# Substitutions in an antibody Fv against the ATP-dependent Clp protease adaptor

The target is the ATP-dependent Clp protease adaptor: MNSAVLSEMSNKKLKRKSKRGTWQVTLHDDNVNTFDHVIDCLVDICAHNEFQAHQCALIVHNRKRCVIYKDTWAGCETVKQLLRSEGLTVTVEKHETN

The starting Fv, numbered sequentially along each chain, is: VH: QVQLQESGPGLVKPSETLSLTCTVSGGSISSSSRYWGWIRQPPGKGLEWIGSIYYSGTAYYNPSLKSRVTISVDTSKNQFSLKMNSMTAADTAVYYCARAFGRSRDDPSILRYAFFKYWGQGTLVTVSS VL: QSALTQPPSVSGAPGQRVAISCTGSSANIGAGNLVHWYQQLPRTAPKLLIYGGNLRRSGVPDRFSGSQSGTSASLVITGLQPEDEADYFCQSADSSTNALVFGTGTKVTVL

The predicted pose of the binder on its target:
């Protein structure tokens, strides 16, 4: 996956545009972090506004997970690193359109 | 949206103590794992981190300034403050308060990720007799 | 305490590409510490542009991009515009001193 993504990133502007959001970061529920901490992280790291961050925090609480960020692979890996450093449980996966 | 505003005297005499206050609005200083920092910039020169404080009172300081700097927080006023002793002409600078992203932990890697997203407008402090 | 080294100035014509280096050591960037970038217009506070090495702050045009590898980082501005004329600072942490460190600063001039 990573080498295929890097290869595709060298192809064309159109592929670069379509790949912005090809990857996603998913936040998973935990019983350790407060709502306020989660909201602050989503605003500061994922560029959410406060309404969006609050909605995502509620979804994670109620549905156990929420996609919170979409970008290229490199951007999502950086977001993952930053969110994990704040104690949040996050995963990065490819968002495929079958 | 979080906003920060510095206040304090613009003129300090040599050997005296600088006291600056940063008032935070649009968010609570004590509500989350945020760091509140002081950075300075001598006229025409680069940026120097002075120190940062977590709302619990845990503070981290630039080692070159640590002996004469104290940063404190007053959660009831939603403010944090800088006290710098023994001011000299070399301390003449614009002083900024800022909100640092990064969380206090028992882990020495606390600073690895820190960046300043929100800044005050800055206040010029001149040290002159 | 060590600063991160940047060229004092870079210049380019409108529409051109400029790159600003941020050179550190094994104690800071080379320790895995992330690099952030700030733009400072005259007589204003610094403004965050890039954080985490490669993430753009909301509202920053995609002609600004950042990367880091080894002991160094880079800020690239493509399609240079007159409003990009400013001072640019990188920032990271130094693990040997447990301090935040700024780069020496780079003035970008648009010709």
């Amino acid at each position: 996956m990573n080498s295929a993504v890097l290869s595709e990133m060298s192809n064309k502007k159109l592929k670069r545009k379509s790949k912005r959001g090809t990857w996603q970061v998913t936040l998973h529920d935990d019983n350790v972090n407060t709502f306020d901490h989660v909201i602050d992280c989503l605003v500061d790291i994922c560029a959410h506004n406060e309404f969006q961050a609050h909605q995502c925090a509620l979804i994670v609480h109620n549905r156990k997970r929420c996609v919170i960020y979409k970008d290229t692979w490199a951007g999502c890996e950086t977001v993952k690193q930053l969110l994990r450093s704040e104690g949040l449980t996050v995963t990065v996966e490819k968002h495929e359109t079958n | 949206q979080v906003q920060l505003q510095e206040s304090g005297p613009g003129l300090v005499k040599p050997s005296e103590t600088l006291s600056l206050t940063c008032t935070v609005s649009g968010g609570s200083i004590s509500s989350s794992s945020r760091y509140w920092g002081w950075i300075r910039q001598p006229p025409g020169k680069g940026l120097e981190w002075i120190g940062s404080i977590y709302y619990s009172g845990t503070a981290y300081y630039n080692p070159s300034l640590k002996s004469r700097v104290t940063i404190s927080v007053d959660t009831s006023k939603n403010q944090f403050s800088l006290k710098m002793n023994s001011m000299t002409a070399a301390d003449t600078a614009v002083y900024y308060c800022a909100r640092a992203f990064g969380r206090s932990r028992d882990d020495p890697s606390i600073l690895r990720y820190a960046f300043f997203k929100y800044w005050g407008q800055g206040t010029l402090v001149t040290v002159s007799s | 305490q060590s600063a991160l080294t940047q060229p004092p100035s870079v210049s380019g014509a409108p529409g051109q590409r400029v790159a600003i280096s941020c050179t550190g050591s094994s104690a800071n960037i080379g320790a895995g510490n992330l690099v952030h970038w700030y733009q400072q217009l005259p007589r204003t506070a610094p403004k965050l542009l890039i954080y985490g090495g490669n993430l753009r702050r909301s509202g920053v045009p995609d002609r600004f991009s950042g990367s880091q590898s080894g002991t160094s980082a880079s800020l690239v501005i493509t399609g240079l515009q007159p409003e990009d004329e400013a001072d640019y600072f990188c920032q990271s942490a130094d693990s040997s001193t447990n301090a935040l460190v700024f780069g020496t600063g780079t003035k970008v001039t648009v010709l």

All structures and changes in binding described here are a model's predictions, not laboratory measurements.

## VL: Y to T at position 51 and L to V at position 55

VL Y51, a framework residue, hydrogen-bonds to the backbone of target I45 and lies against target I45 and L82. VL L55, in CDR-L2, covers target G75, T78 and V79.

By the model, this variant is far less likely to bind, so the starting design remains the current lead. No reliable pose emerges. Both shorter side chains may fall short of the target's hydrophobic helical surface.

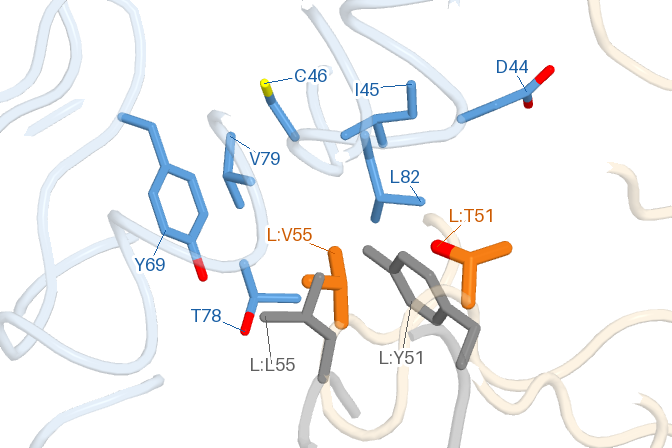
VL Y to T at 51 and L to V at 55 near target I45, T78, V79 and L82, with old side chains gray, new ones orange and target residues blue. Here and below, any dashes link polar atoms that lie close in one sampled model; some don't hold up in repeat predictions, and the text doesn't count them.

## VH: S to R at position 31 and Y to Q at position 113

VH S31, in CDR-H1, grazes target D36, while VH Y113, in CDR-H3, rests on target Q81, L82 and S85.

The model rates binding less likely, and the pair is dropped. The arginine forms a salt bridge with target D36 and VL L34 gains contact with target Q81, but the glutamine keeps only target L82. These gains may not repay the loss of a broad aromatic face.

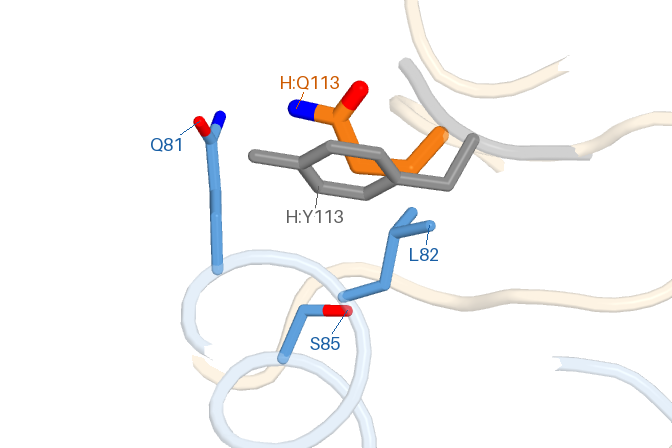
VH Y to Q at 113 beside target Q81, L82 and S85.

## VL: G to Y at position 52

VL G52, in CDR-L2, lightly touches target T78 and L82.

Predicted binding becomes much less likely, and the current lead stands. The model cannot place the variant confidently. Glycine probably lets this loop approach the target helix closely, leaving no room for a ring.

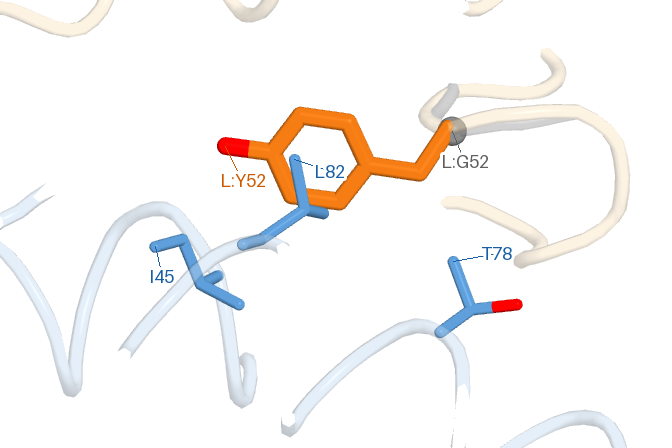
VL Y at 52 in place of G, overlaid on the earlier pose near target I45, T78 and L82.

## VH: F to Y at position 101 and Y to L at position 113

In CDR-H3, VH F101 nestles among target C41, D44, I45 and E86, and VH Y113 covers target Q81, L82 and S85.

This variant is less likely to bind, by the model, and is set aside. The new tyrosine preserves the phenylalanine's contacts, whereas the leucine has no stable partner. That points to position 113, although a cost from the added hydroxyl cannot be excluded.

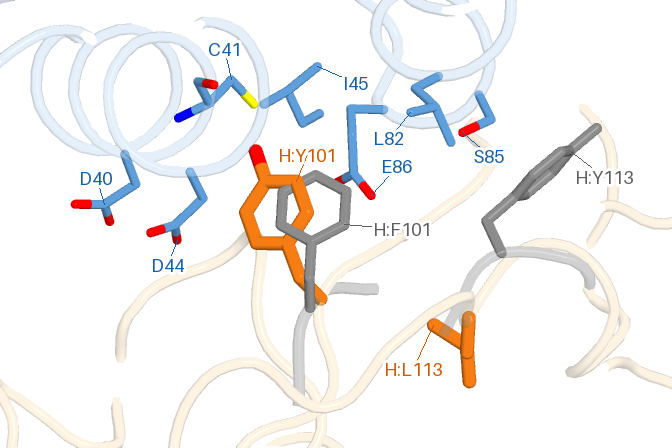
VH F to Y at 101 and Y to L at 113 near target C41, D44, I45, L82, S85 and E86.

## VH: S to Y at position 33; VL: N to S at position 54

VH S33, in CDR-H1, brushes target H37. VL N54, in CDR-L2, sits against target T78 and hydrogen-bonds to it.

The modelled chance of binding falls sharply, so neither substitution is kept. The tyrosine meets target H37 and VH G102 gains a backbone hydrogen bond to target E86. However, the new serine loses target T78, and VL L55 slips off target G75. A loosened CDR-L2 may outweigh the gains.

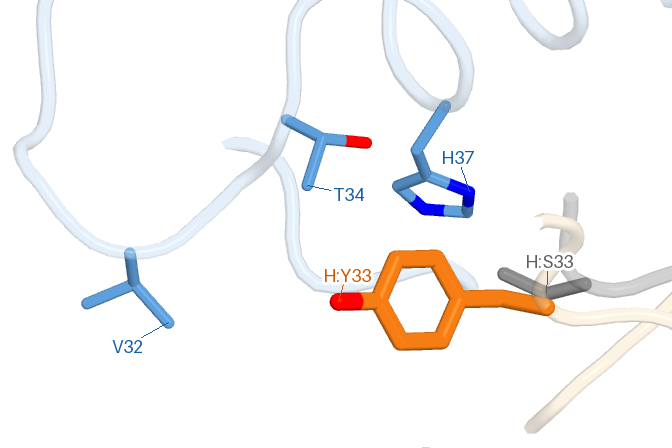
VH S to Y at 33 near target V32, T34 and H37.

## VH: S to L at position 32

VH S32, in CDR-H1, makes only glancing contact with target D40.

The model finds this variant far less likely to bind, and it is discarded. Leucine touches target D40 just as lightly, so the contacts do not explain the drop.

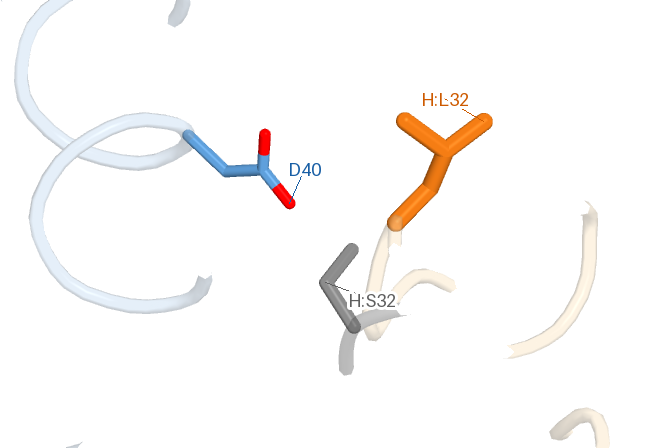
VH S to L at 32 beside target D40.

## VL: G to R at position 52 and L to T at position 55

VL G52 skims target T78 and L82, and VL L55 lies across target G75, T78 and V79.

Binding is far less likely by the model, leaving the current lead unchanged. There is no dependable pose. Arginine may crowd the helix, while threonine offers less hydrophobic surface than leucine.

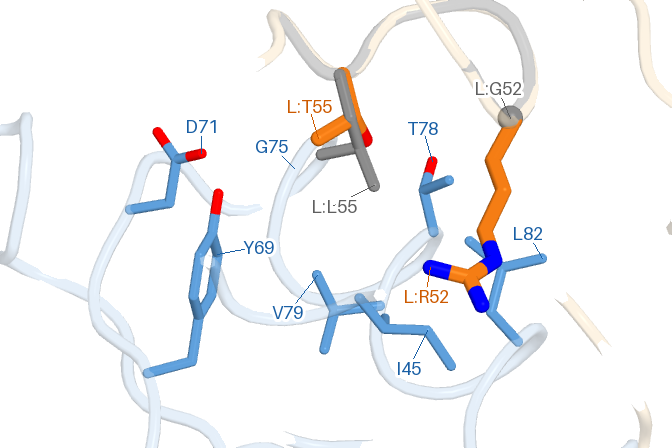
VL G to R at 52 and L to T at 55, overlaid on the earlier pose near target G75, T78, V79 and L82.

## VH: R to H at position 99

VH R99, in CDR-H3, forms a salt bridge with target D44.

The model judges the variant about as likely to bind as the current lead, which stays. Histidine only grazes target D44, while VH S31 gains a hydrogen bond to target D40. The bridge seems dispensable, perhaps because that bond compensates or because VH K117 also pairs with target D44.

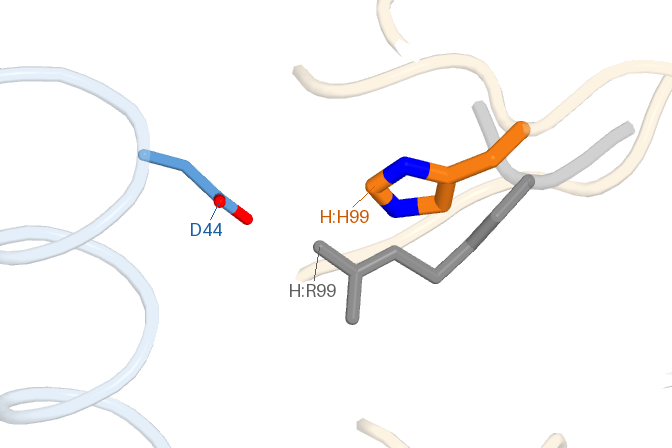
VH R to H at 99 beside target D44.

## VH: S to I at position 33; VL: G to Q at position 52

VH S33 has slight contact with target H37, as VL G52 does with target T78 and L82.

This pair is predicted to be much less likely to bind and is not retained. Its pose is uncertain. Crowding at VL position 52 would fit the earlier variants, though the isoleucine may contribute.

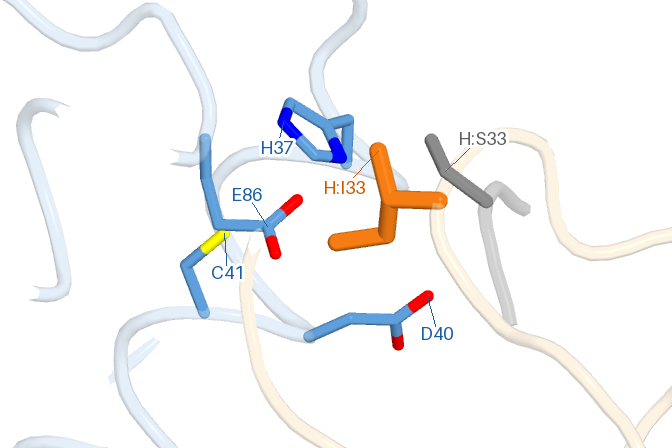
VH S to I at 33, overlaid on the earlier pose near target H37, D40, C41 and E86.

## VL: N to D at position 54

VL N54 presses against target T78 and shares a hydrogen bond with it.

The model makes binding far less likely, and the asparagine stays. No trustworthy pose is found. Aspartate is similar in size but adds a negative charge and cannot donate a side-chain hydrogen bond, which suggests that the amide itself matters.

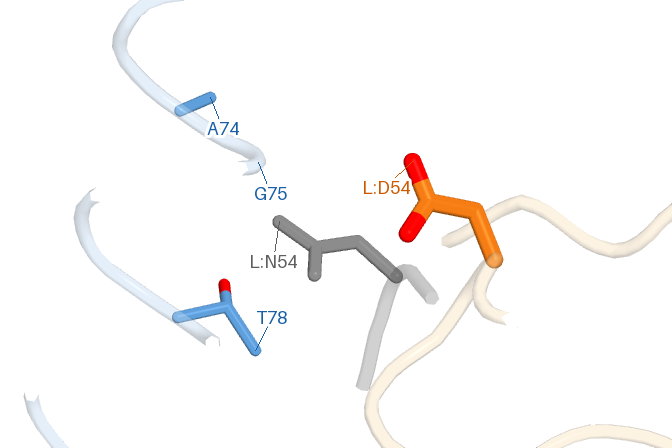
VL N to D at 54 near target A74, G75 and T78.

## VL: Y to N at position 51

VL Y51 spans target I45 and L82 and hydrogen-bonds to the target I45 backbone.

With asparagine here, the Fv is much less likely to bind, by the model, so tyrosine remains. The complex has no reliable arrangement. Asparagine can form hydrogen bonds, but probably lacks the reach and hydrophobic surface needed.

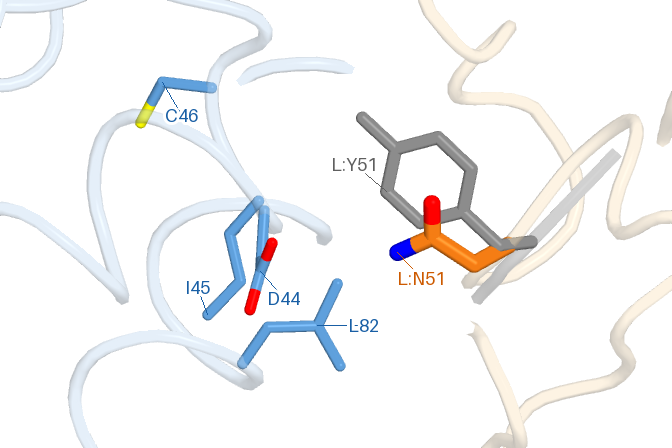
VL Y to N at 51 near target D44, I45, C46 and L82.

## VH: R to S at position 34; VL: Y to G at position 51

VH R34, in CDR-H1, leans on target D40 and forms a salt bridge with it. VL Y51 engages target I45 and L82.

The predicted likelihood of binding drops steeply, and the current lead holds. The model settles on no pose with confidence. Removing the tyrosine could be enough to explain this, so little is learned about VH position 34.

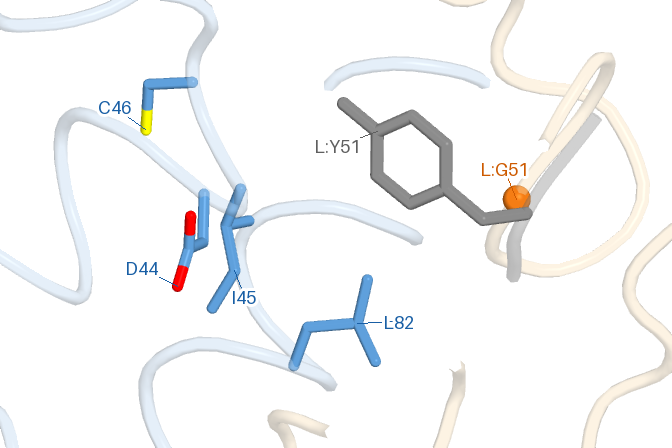
VL Y to G at 51, overlaid on the earlier pose near target D44, I45, C46 and L82.

## VL: L to V at position 34 and G to A at position 52

VL L34, in CDR-L1, rests on target L82, while VL G52 just reaches target T78 and L82.

By the model, the variant is far less likely to bind, and it goes no further. Valine loses steady contact, and alanine now presses on target L82. Even a methyl group may hold the loop away, but the shortened leucine could also be responsible.

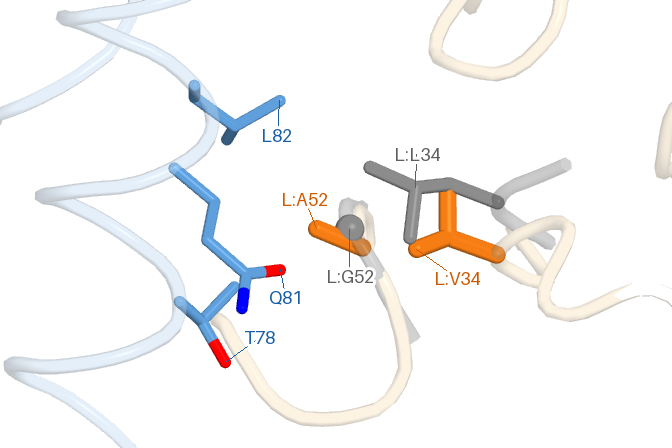
VL L to V at 34 and G to A at 52 near target T78, Q81 and L82.

## VH: F to I at position 115 and F to L at position 116

In CDR-H3, VH F115 grazes target D44, and VH F116 has no stable target contact.

The model rates this variant more likely to bind, and it becomes the current lead. The isoleucine brushes target L82, and the leucine makes no steady contact. Elsewhere, VH S33 now lies against target D40 and VL L34 against target Q81. The smaller side chains may let neighboring loops settle closer, though neither substitution can be credited alone.

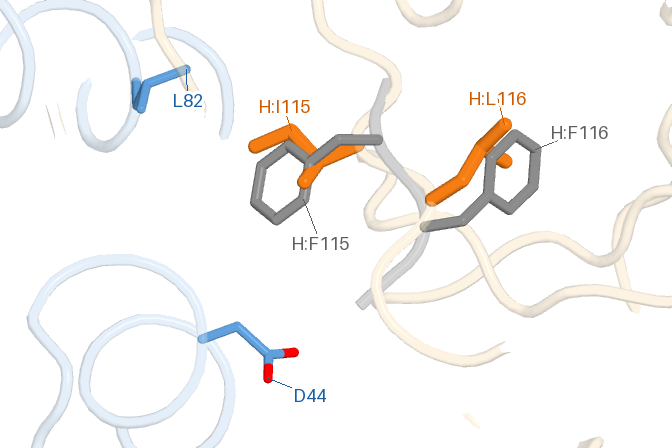
VH F to I at 115 and F to L at 116 near target D44 and L82.

## VH: R to T at position 103

In the current lead, VH R103 of CDR-H3 lies against target E86.

Binding becomes far less likely by the model, so arginine is retained. Threonine makes a backbone hydrogen bond to target E86, but the side-chain packing disappears and VH S33 loses its packing against target D40. A long, positive side chain probably suits this acidic spot better.

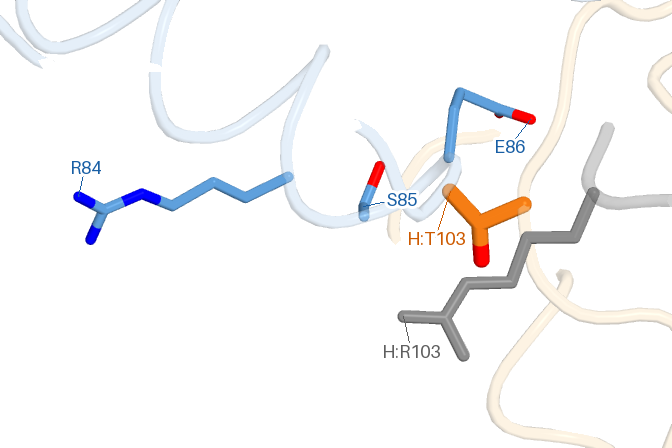
VH R to T at 103 near target R84, S85 and E86.

## VH: G to N at position 102; VL: L to V at position 55

VH G102, in CDR-H3, skims target E86, and VL L55 covers target G75, T78 and V79.

The model considers this variant much less likely to bind, and it is dropped. Its placement is unreliable. Asparagine may strain the loop, or valine may cover the helix poorly.

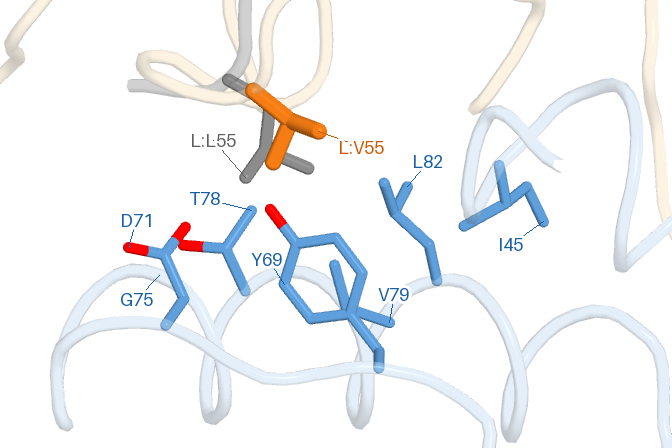
VL L to V at 55 near target G75, T78 and V79.

## VH: I to L at position 110

VH I110, in CDR-H3, has no lasting contact with the target.

The variant is less likely to bind, by the model, and isoleucine stays. Leucine has no steady contact either, so the interface offers no explanation.

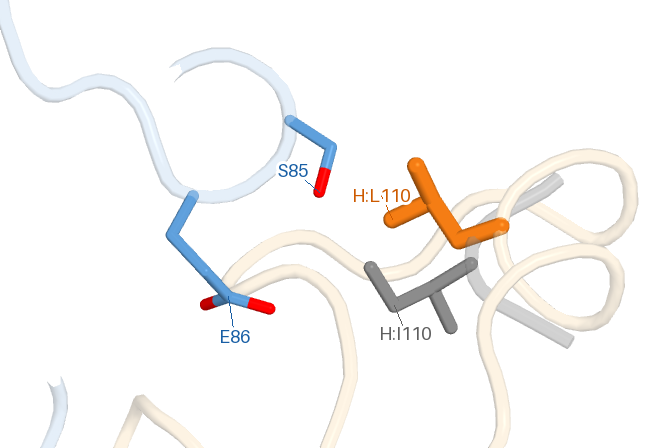
VH I to L at 110 with target S85 and E86.

## VH: R to Y at position 34

In the current lead, VH R34 rests on target D40 and forms salt bridges with target D40 and D44.

By the model, binding is more likely, and the substitution is kept. Tyrosine lies against both aspartates and hydrogen-bonds to target D44, while VH R105 gains a backbone-to-backbone hydrogen bond with target S85. With VH R99 and K117 already offering charge to target D44, a ring along the helix may be worth more than another cation.

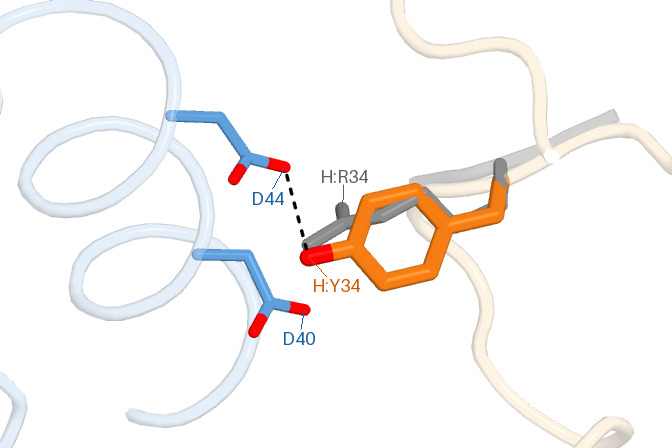
VH R to Y at 34 beside target D40 and D44.

## The resulting design

The best design carries three VH substitutions: R to Y at position 34, F to I at position 115 and F to L at position 116. The model places it confidently and finds it far more likely to bind than the starting Fv.

Its sequence is: VH: QVQLQESGPGLVKPSETLSLTCTVSGGSISSSSYYWGWIRQPPGKGLEWIGSIYYSGTAYYNPSLKSRVTISVDTSKNQFSLKMNSMTAADTAVYYCARAFGRSRDDPSILRYAILKYWGQGTLVTVSS VL: QSALTQPPSVSGAPGQRVAISCTGSSANIGAGNLVHWYQQLPRTAPKLLIYGGNLRRSGVPDRFSGSQSGTSASLVITGLQPEDEADYFCQSADSSTNALVFGTGTKVTVL

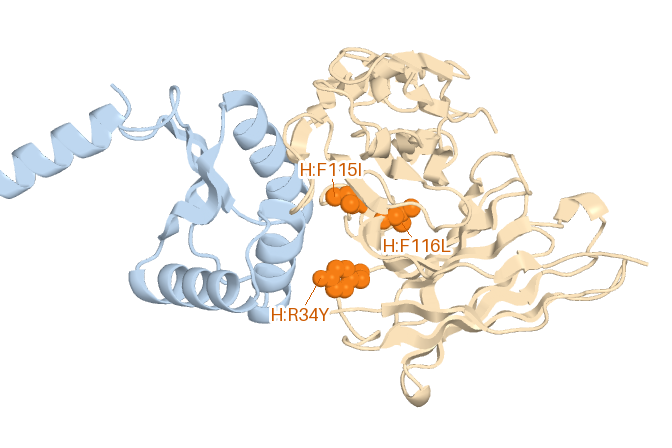
The final complex, with the target pale blue, the Fv pale orange and the substituted side chains as orange spheres.

## What the predictions favor against this target

The hydrophobic surface around target I45, T78, V79 and L82 favors the original VL residues: a hydrogen-bonding aromatic at Y51, no side chain at G52 and a neutral amide at N54. VL L34 and L55 supply hydrophobic cover, though they were changed only alongside other residues.

In VH, the predictions favor rings at F101, against target C41 and I45, and at Y113, against target L82 and S85, again without isolated tests. Charge matters selectively. Target E86 favors VH R103, whereas target D40 and D44 favor tyrosine over arginine at VH position 34. VH K117 and R99 pair with target D44, but histidine can replace the latter with little predicted change. The aliphatic pair VH I115 and L116 appears to help indirectly.

The predictions argue against shrinking the hydrophobic contact residues, adding bulk at VL position 52 or placing an acid at VL position 54. They also favor keeping VH S32 and I110, even though these have little or no contact with the target.